# Design review: a nanobody against UPF0235 protein A2544_00525

The target was UPF0235 protein A2544_00525 from Bacteria candidate phyla, or possibly one domain of it: MKVFVKAKPNAKENKIIPPPLRLVPENEEWYTVSVKEPPIESRANEAITKLLAEHFKVSRSQVRLISGATSKRKVFEIRK

The starting binder was a nanobody (VHH): DVQLVESGGGLVQAGGSLRLSCAASGFSFIFAKGYWGRQAPGKGREWVSGISYDGSRTAYASSVKGRFTISRDNAKNTLYLQMNNLKPEDTALYYCARTVTAAGGRIDLYWGQGTQVTVSS

A model of the two together, with the target as the first chain:
């Protein structure tokens, strides 16, 4: 499963905002993920990985960054 | 094989209740939003209710709000629709649906086969 993320580093708190739930499904879905870590790619990316693993209730080894290491718009993969 | 199979439909008198189930196989529901839609004879399909993957958020069509309750049991990989105070206008083929995230964040939608609900006056 691919998870599309809009990253917000240097945030006041670690937080995941899931895509809004509407009665009619949207044609795009993005998770907004705020992390306290600075936008140094390995630190922020690792923090996002941890939050996604907690959110989806999977181990960290099941969550991989596959695109957007240096971008605010990232794609993660969750494996079973 | 990826499947959504609805059950629990039937014939019921107005004012009555039914509980619909949607069993998922070939995939885990825990990564998907769940939806119920319906199609009355001679009409287009309309959305009835939606639920987030963890069940924390729900949405309802105005015509069913207060009467219908969507829920999910992720351990059983199952989506539910509790329908109370049924009215003849609720007569329809009821479908469950799930979302799948595709390239670029696009959402693809997959429907089940449907279960018939008939409400007599």
């Amino acid at each position: 499963m691919k998870v599309f993320v809009k990253a917000k580093p240097n945030a006041k708190e670690n937080k995941i905002i899931p895509p809004p739930l509407r009665l009619v499904p949207e044609n795009e879905e993005w998770y907004t993920v705020s992390v306290k870590e600075p936008p140094i790619e390995s630190r922020a990316n690792e923090a996002i990985t941890k939050l996604l693993a907690e959110h989806f209730k999977v181990s960290r080894s099941q969550v991989r960054l596959i695109s957007g290491a240096t971008s605010k718009r990232k794609v993660f993969e969750i494996r079973k | 094989d990826v499947q959504l199979v609805e059950s629990g439909g039937g014939l019921v008198q107005a004012g009555g209740s039914l509980r619909l189930s949607c069993a998922a196989s070939g995939f885990s529901f825990i990564f998907a939003k769940g939806y119920w839609g319906r199609q009355a004879p001679g009409k287009g399909r309309e959305w009835v209710s939606g639920i987030s993957y963890d069940g924390s958020r729900t949405a309802y069509a105005s015509s069913v709000k207060g009467r219908f309750t969507i829920s999910r049991d992720n351990a059983k990989n199952t989506l539910y629709l509790q329908m109370n105070n049924l009215k003849p206008e609720d007569t329809a083929l009821y479908y469950c649906a799930r979302t799948v995230t595709a390239a670029g964040g696009r959402i693809d939608l997959y429907w089940g086969q449907g279960t018939q609900v008939t409400v007599s006056s």

The site considered here comprised target strand residues M1 to F4, Y31 and I78, helix residues H55 and F56, and loop residues P18 to W30 and V58. Numbering is sequential along each chain and follows no antibody scheme. All structures and binding outcomes were computed, and only experiments could confirm them.

## Round 1: F31Y + T101K + A102Y

With F31Y in CDR1 and T101K + A102Y in CDR3, the nanobody was predicted to bind more weakly than the starting design. The mutations added a hydroxyl, a positive charge and a large aromatic ring, respectively. Neither design could be placed reliably on the target, so no contact explained the loss. The starting design remained the running best.

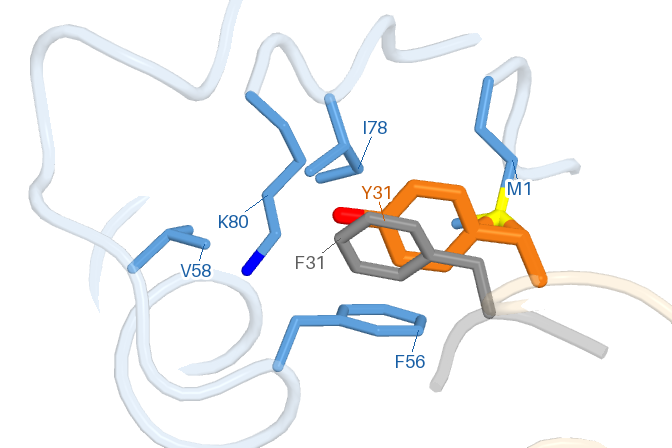
Binder mutation F31Y, with the old side chain in gray, the new one in orange and target M1, F56, V58, I78 and K80 in blue. These views use one predicted model apiece and draw its polar contacts as dashes; the text follows the consensus of the predictions, so the two can differ.

## Round 2: Y35M

Y35M in CDR1 left predicted binding about the same and was not kept. Methionine replaced a rigid aromatic ring and its hydroxyl with a flexible, nonpolar chain. The binder's position on the target was uncertain with either residue.

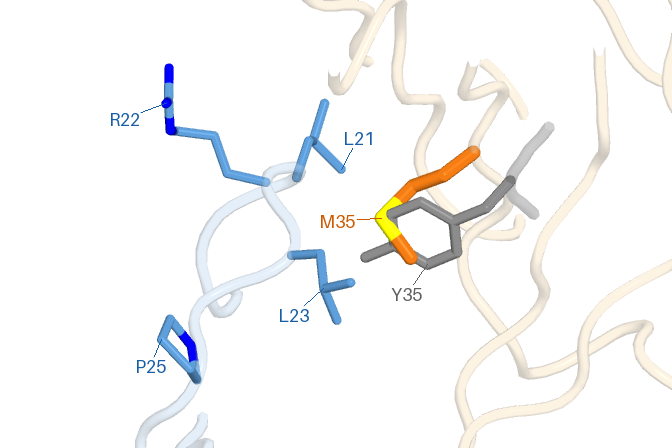
Binder mutation Y35M with target L21, R22, L23 and P25.

## Round 3: Y53M

The same exchange in CDR2, Y53M, was predicted to bind about as tightly as the running best. Without a dependable model of the complex, this tie said little about whether the ring could be useful at an interface. Tyrosine stayed.

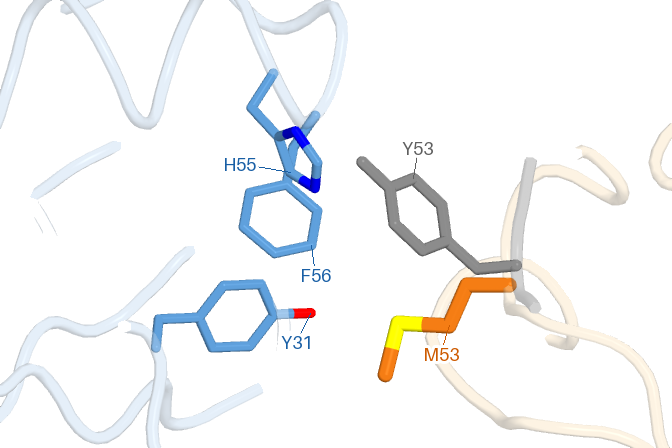
Binder mutation Y53M with target Y31, H55 and F56.

## Round 4: G50I

G50I in CDR2 made no appreciable difference to predicted binding. Isoleucine added a branched hydrophobic side chain where there had been none, but no well-defined binding mode emerged, and the mutation was set aside.

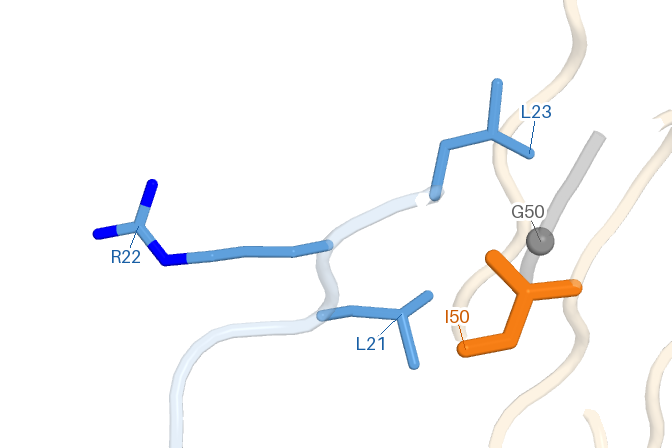
Binder mutation G50I with target L21, R22 and L23.

## Round 5: K33F + I51M + G104W

Weaker binding was predicted for K33F + I51M + G104W, which altered CDR1, CDR2 and CDR3, respectively. The variant traded a positive charge for a ring, a branched side chain for an unbranched one, and glycine for the largest residue. There were no trustworthy contacts to show which change mattered, and all three were dropped.

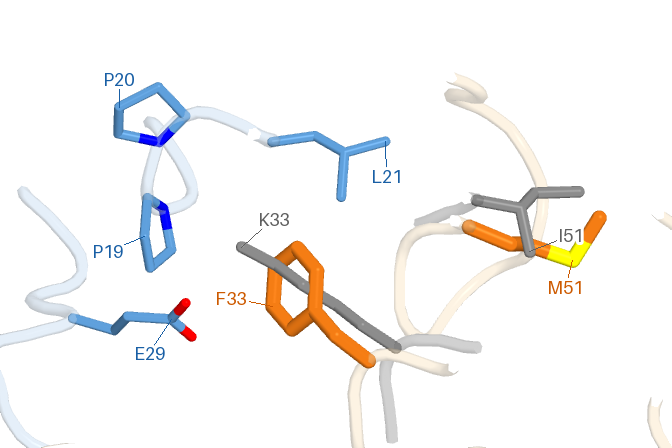
Binder mutations K33F + I51M with target P19, P20, L21 and E29.

## Round 6: S52T

Predicted binding was essentially unchanged by S52T in CDR2. Threonine kept the hydroxyl and added a methyl group, a modest change that left the nanobody's placement unresolved. The starting design was retained.

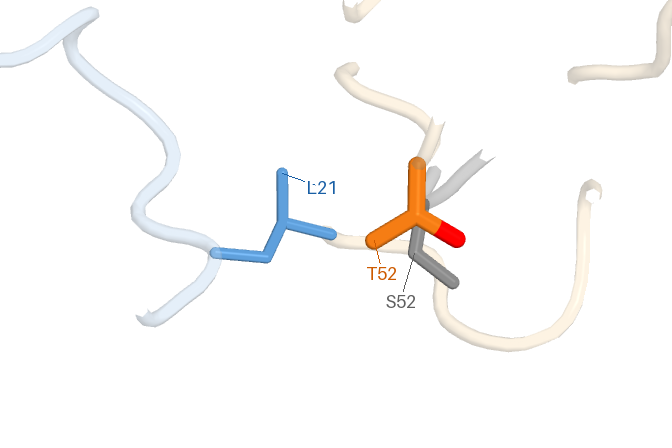
Binder mutation S52T with target L21.

## Round 7: Y35E + T58W + T101S

The combination Y35E + T58W + T101S was predicted to bind more weakly and was discarded. It put an acid in place of a CDR1 aromatic, added a bulky indole to CDR2 and removed a methyl group from CDR3. The modelled complex was too uncertain to connect the loss to any of these.

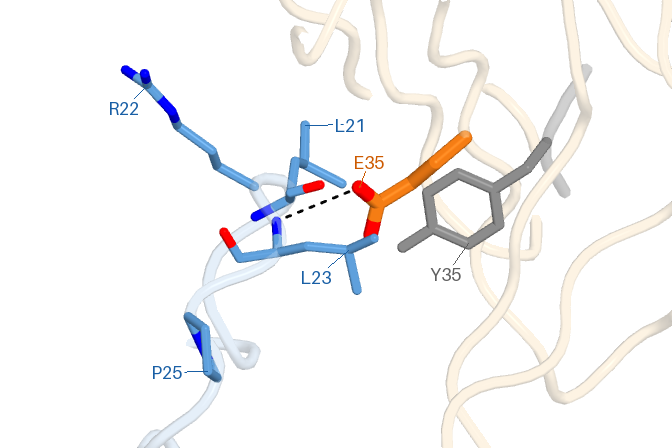
Binder mutation Y35E with target L21, R22, L23 and P25.

## Round 8: G105E

G105E in CDR3 weakened predicted binding, so glycine stayed. As the only mutation, it could be held responsible, although no reliable contacts showed why. A long, negatively charged side chain may have been a poor match for this part of the loop or its surroundings.

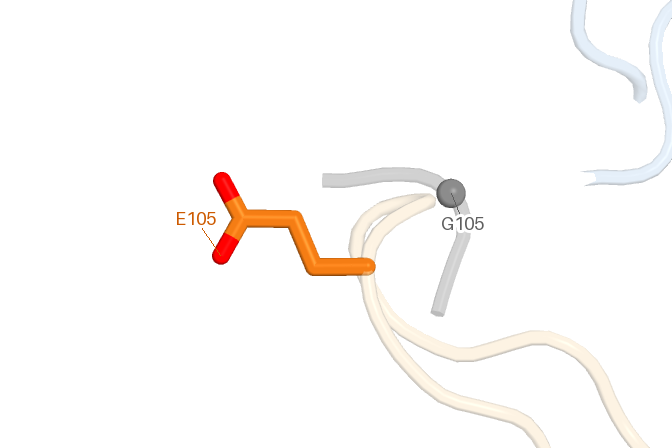
Binder mutation G105E, with the old binder laid onto the new pose and no target residue near enough to draw.

## Round 9: I107S

With I107S in CDR3, computed binding stayed level with the running best. Exchanging a hydrophobic side chain for a small polar one did not settle the binder on the target, and isoleucine was retained.

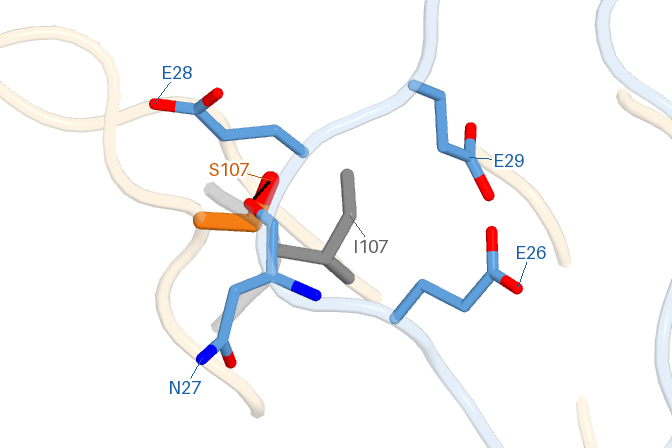
Binder mutation I107S with target E26, N27, E28 and E29.

## Round 10: S28N

S28N in CDR1 was predicted to bind much like the starting design, which remained the running best. Both side chains are small, neutral and able to form hydrogen bonds, and neither gave a complex clear enough to interpret.

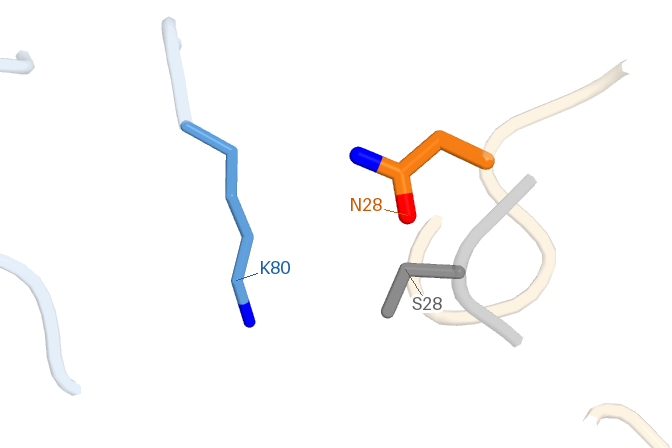
Binder mutation S28N with target K80.

## Round 11: T101P

T101P in CDR3 was predicted to bind more tightly and became the running best. The nanobody now took up a credible position, with its P101 resting against target M1, K2 and F4. Proline restricts the backbone and offers a compact nonpolar ring, so it may have steadied CDR3 against this strand.

Elsewhere in the model, binder F31 lay against target M1, F56 and I78, while binder K33, Y35, R57 and L109 engaged the long target loop.

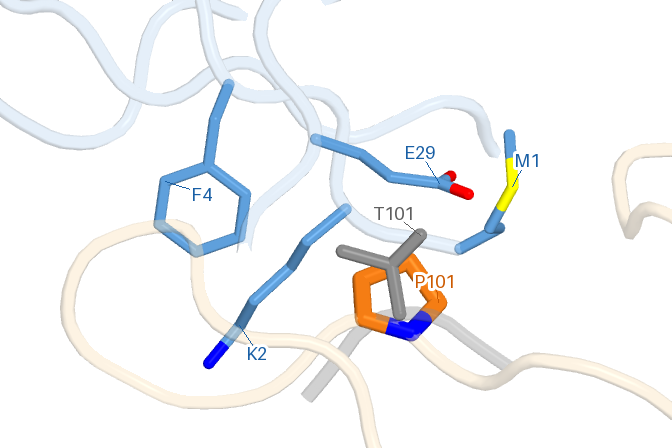
Binder mutation T101P with target M1, K2, F4 and E29.

## Round 12: Y35K + I51T + R106N

Added to the T101P design, Y35K + I51T + R106N was predicted to bind far more weakly and was rejected. Binder Y35 in CDR1 had leaned on target L21 and P25. Binder I51 in CDR2 had only grazed target L21, as binder R106 in CDR3 had target N27 and E28.

The variant no longer had a reliable placement. Putting a charged lysine against leucine and proline was a plausible cause, but the other mutations could also have contributed.

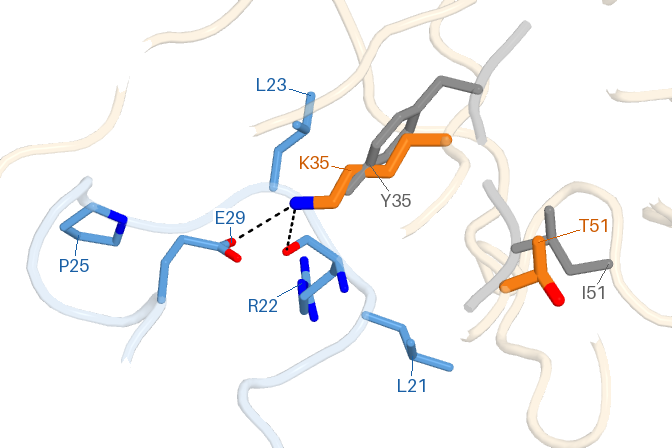
Binder mutations Y35K + I51T with target L21, R22, L23, P25 and E29.

## Round 13: T99S + R106K + L109N

Predicted binding fell sharply with the CDR3 mutations T99S + R106K + L109N, and none was kept. In the running best, binder L109 sat against target P25, while binder T99 brushed target E29 and binder R106 brushed target N27 and E28.

Afterward, the binding mode was uncertain. L109N was the least conservative change, replacing a nonpolar partner for proline with an amide, though its effect was not isolated.

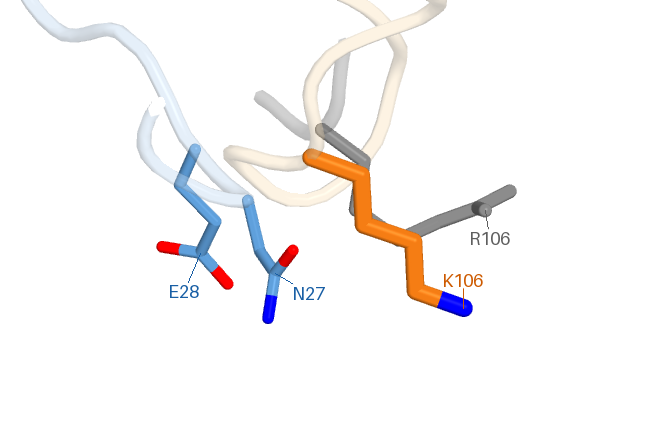
Binder mutation R106K with target N27 and E28, the variant laid onto the earlier design's pose.

## Round 14: L109F

L109F alone was predicted to bind much more weakly than the running best, so leucine stayed. This CDR3 leucine had made nonpolar contact with target P25, whereas the phenylalanine variant could not be positioned with confidence. Since both residues are hydrophobic, the result suggested that size and shape mattered here, with a broad, rigid ring fitting less well.

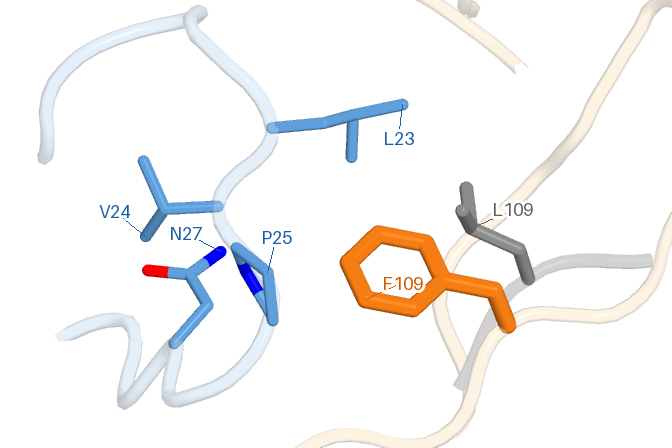
Binder mutation L109F with target L23, V24, P25 and N27.

## Round 15: F31Y + K33E + R57S

Far weaker binding was computed for F31Y + K33E + R57S, leaving T101P as the running best. In CDR1, binder F31 had nestled against target M1, F56 and I78. Binder K33 had formed a salt bridge with target E29, hydrogen-bonded to the backbone of target P20 and lain along target L21, which binder R57 in CDR2 also contacted.

The variant had no dependable binding mode. Glutamate at position 33 could not donate that hydrogen bond and would be expected to repel target E29. However, adding a hydroxyl to a hydrophobic patch or shortening binder R57 may also have been costly.

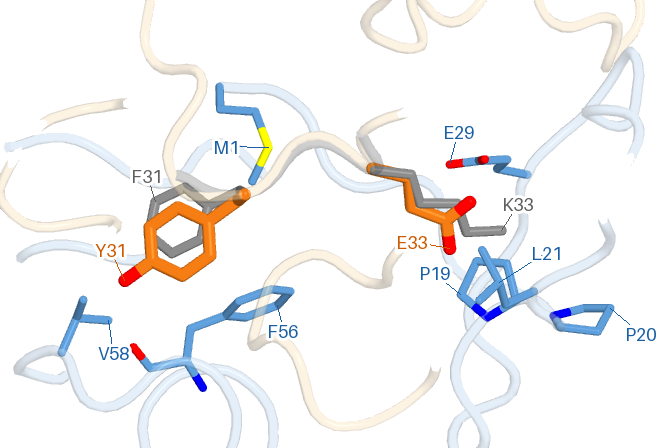
Binder mutations K33E + F31Y with target M1, P19, P20, L21, E29, F56 and V58, the variant laid onto the earlier design's pose.

## Round 16: P101T + A103G + G105P

The CDR3 combination P101T + A103G + G105P was predicted to bind far more tightly and became the running best. Restored to threonine, binder position 101 kept its contacts with target K2 and F4 but gave up target M1. Binder A103 had skimmed target F4, and G103 made similarly light contact with target F4, E29 and Y31. Binder G105 had shared a backbone hydrogen bond with target E29, whereas P105 lay against the aromatic target residues F4 and W30.

The unmutated binder A102 gained backbone hydrogen bonds to target K2 and F4, along with contact with target V3, resembling the pairing of neighboring strands. In this design, binder G104 bonded to the backbone of target E29. Binder K33 stopped packing against that glutamate but kept the salt bridge.

Glycine's flexibility at 103 and the move of proline from 101 to 105 may together have let CDR3 align with the target strand. Proline also suits aromatic neighbors. Still, no variant separated these contributions.

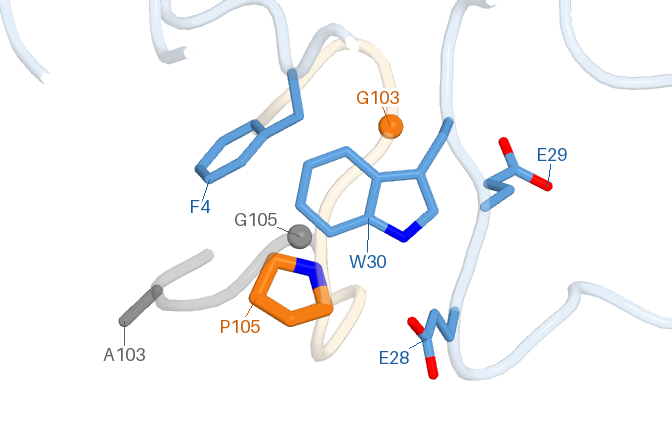
Binder mutations G105P + A103G with target F4, E28, E29 and W30.

## Round 17: G104I

G104I in CDR3 caused a large loss of predicted binding and was dropped. Glycine's backbone hydrogen bond to target E29 disappeared, and isoleucine made only glancing contact with target F4. Binder A102 also lost its backbone bonds to target K2 and F4 and its contact with target V3.

New contacts did not compensate: binder I30 met target K80, binder K33 packed against target E29, and binder T101 hydrogen-bonded to the backbone of target K2. The loop probably needed glycine's small size or backbone freedom to stay aligned.

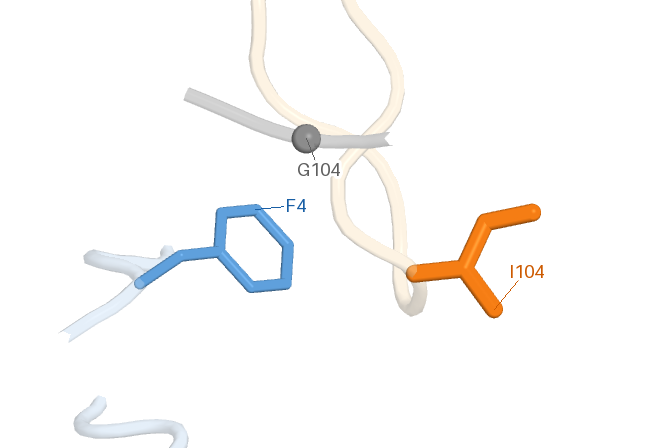
Binder mutation G104I with target F4, the old binder laid onto the new pose.

## Round 18: S52N

S52N in CDR2 had no clear effect on predicted binding and was not carried forward. Serine and asparagine each just reached target L21. Together with the neutral S52T result, this suggested a peripheral position that tolerated small polar side chains.

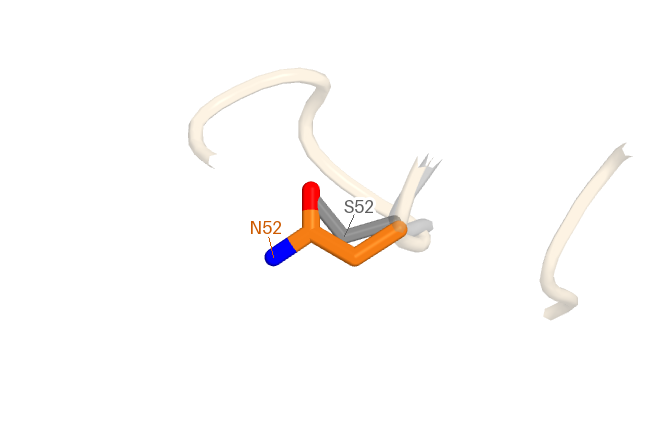
Binder mutation S52N, with no target residue near enough to draw.

## Round 19: A59I + A102V + G104A

The nanobody carrying A59I + A102V + G104A was predicted to bind far more weakly, and the running best stood. In CDR2, binder I59 kept alanine's contacts with target L21 and L23 and added target R22. In CDR3, binder V102 held no stable contact, losing the backbone bonds to target K2 and F4 and the packing with target V3 and Y31. Binder A104 rested on target F4 but lacked glycine's bond to target E29.

Binder K33 and P105 gained packing with target E29 and E28, respectively. As in round 17, extra contacts apparently could not replace the backbone pairing, although the loss could not be assigned to one mutation.

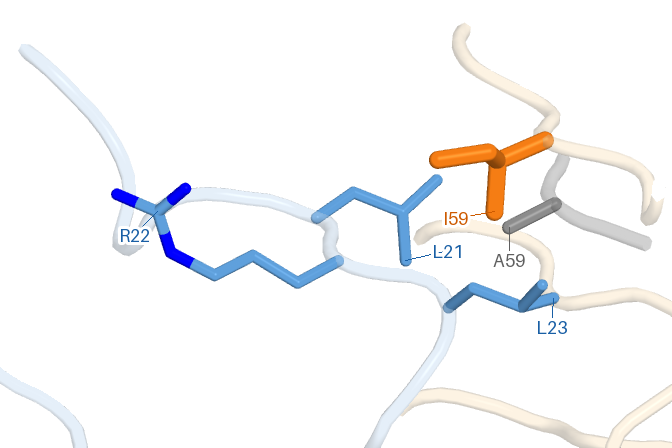
Binder mutation A59I with target L21, R22 and L23.

## The overall best design

The best design came from round 16: DVQLVESGGGLVQAGGSLRLSCAASGFSFIFAKGYWGRQAPGKGREWVSGISYDGSRTAYASSVKGRFTISRDNAKNTLYLQMNNLKPEDTALYYCARTVTAGGPRIDLYWGQGTQVTVSS

Because position 101 had returned to threonine, it differed from the start only by A103G + G105P. It was predicted to bind far more tightly than the starting nanobody, with moderate confidence in the modelled interface.

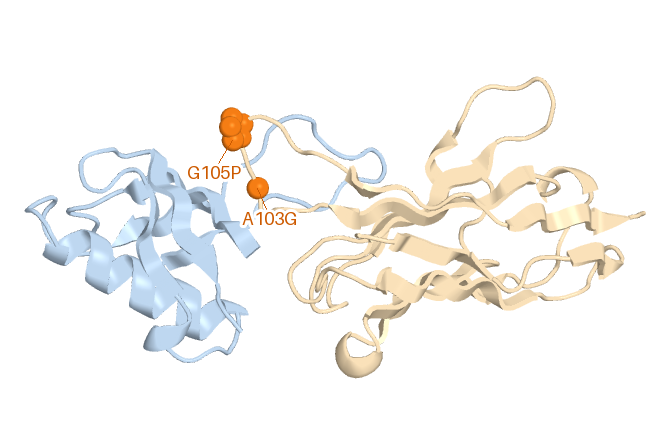
The whole final complex, with the target in pale blue, the binder in pale orange and the changes from the start, A103G + G105P, as orange spheres.

## What this target wants from a binder

The predictions favored a CDR3 that bonded backbone to backbone: binder A102 with target K2 and F4, binder G104 with target E29, and binder I107 with target N27. The preferred loop had small residues at 102 to 104, followed by a proline against target F4 and W30. Proline at 101 helped the original loop, but the best loop carried threonine there.

Around CDR3, the models favored nonpolar partners for nonpolar target surfaces. Binder F31 covered target M1, F56, V58 and I78. Binder Y35, framework W47, A59 and L109 shared the target stretch from L21 to P25. Binder K33 supplied a positive charge for target E29, while binder K33, R57 and Y53 hydrogen-bonded to the backbones of target P20, P19 and H55, respectively. Most of these roles rested on modelled contacts rather than isolated mutations.

The predictions argued most directly against isoleucine at binder position 104, phenylalanine at 109 and, in the starting loop, glutamate at 105. Combined mutations also cautioned against enlarging A102, removing the positive charge at 33, placing a charge at 35, adding a hydroxyl at 31 or making 109 polar. Overall, they favored preserving the CDR3 backbone pairing over adding side-chain bulk.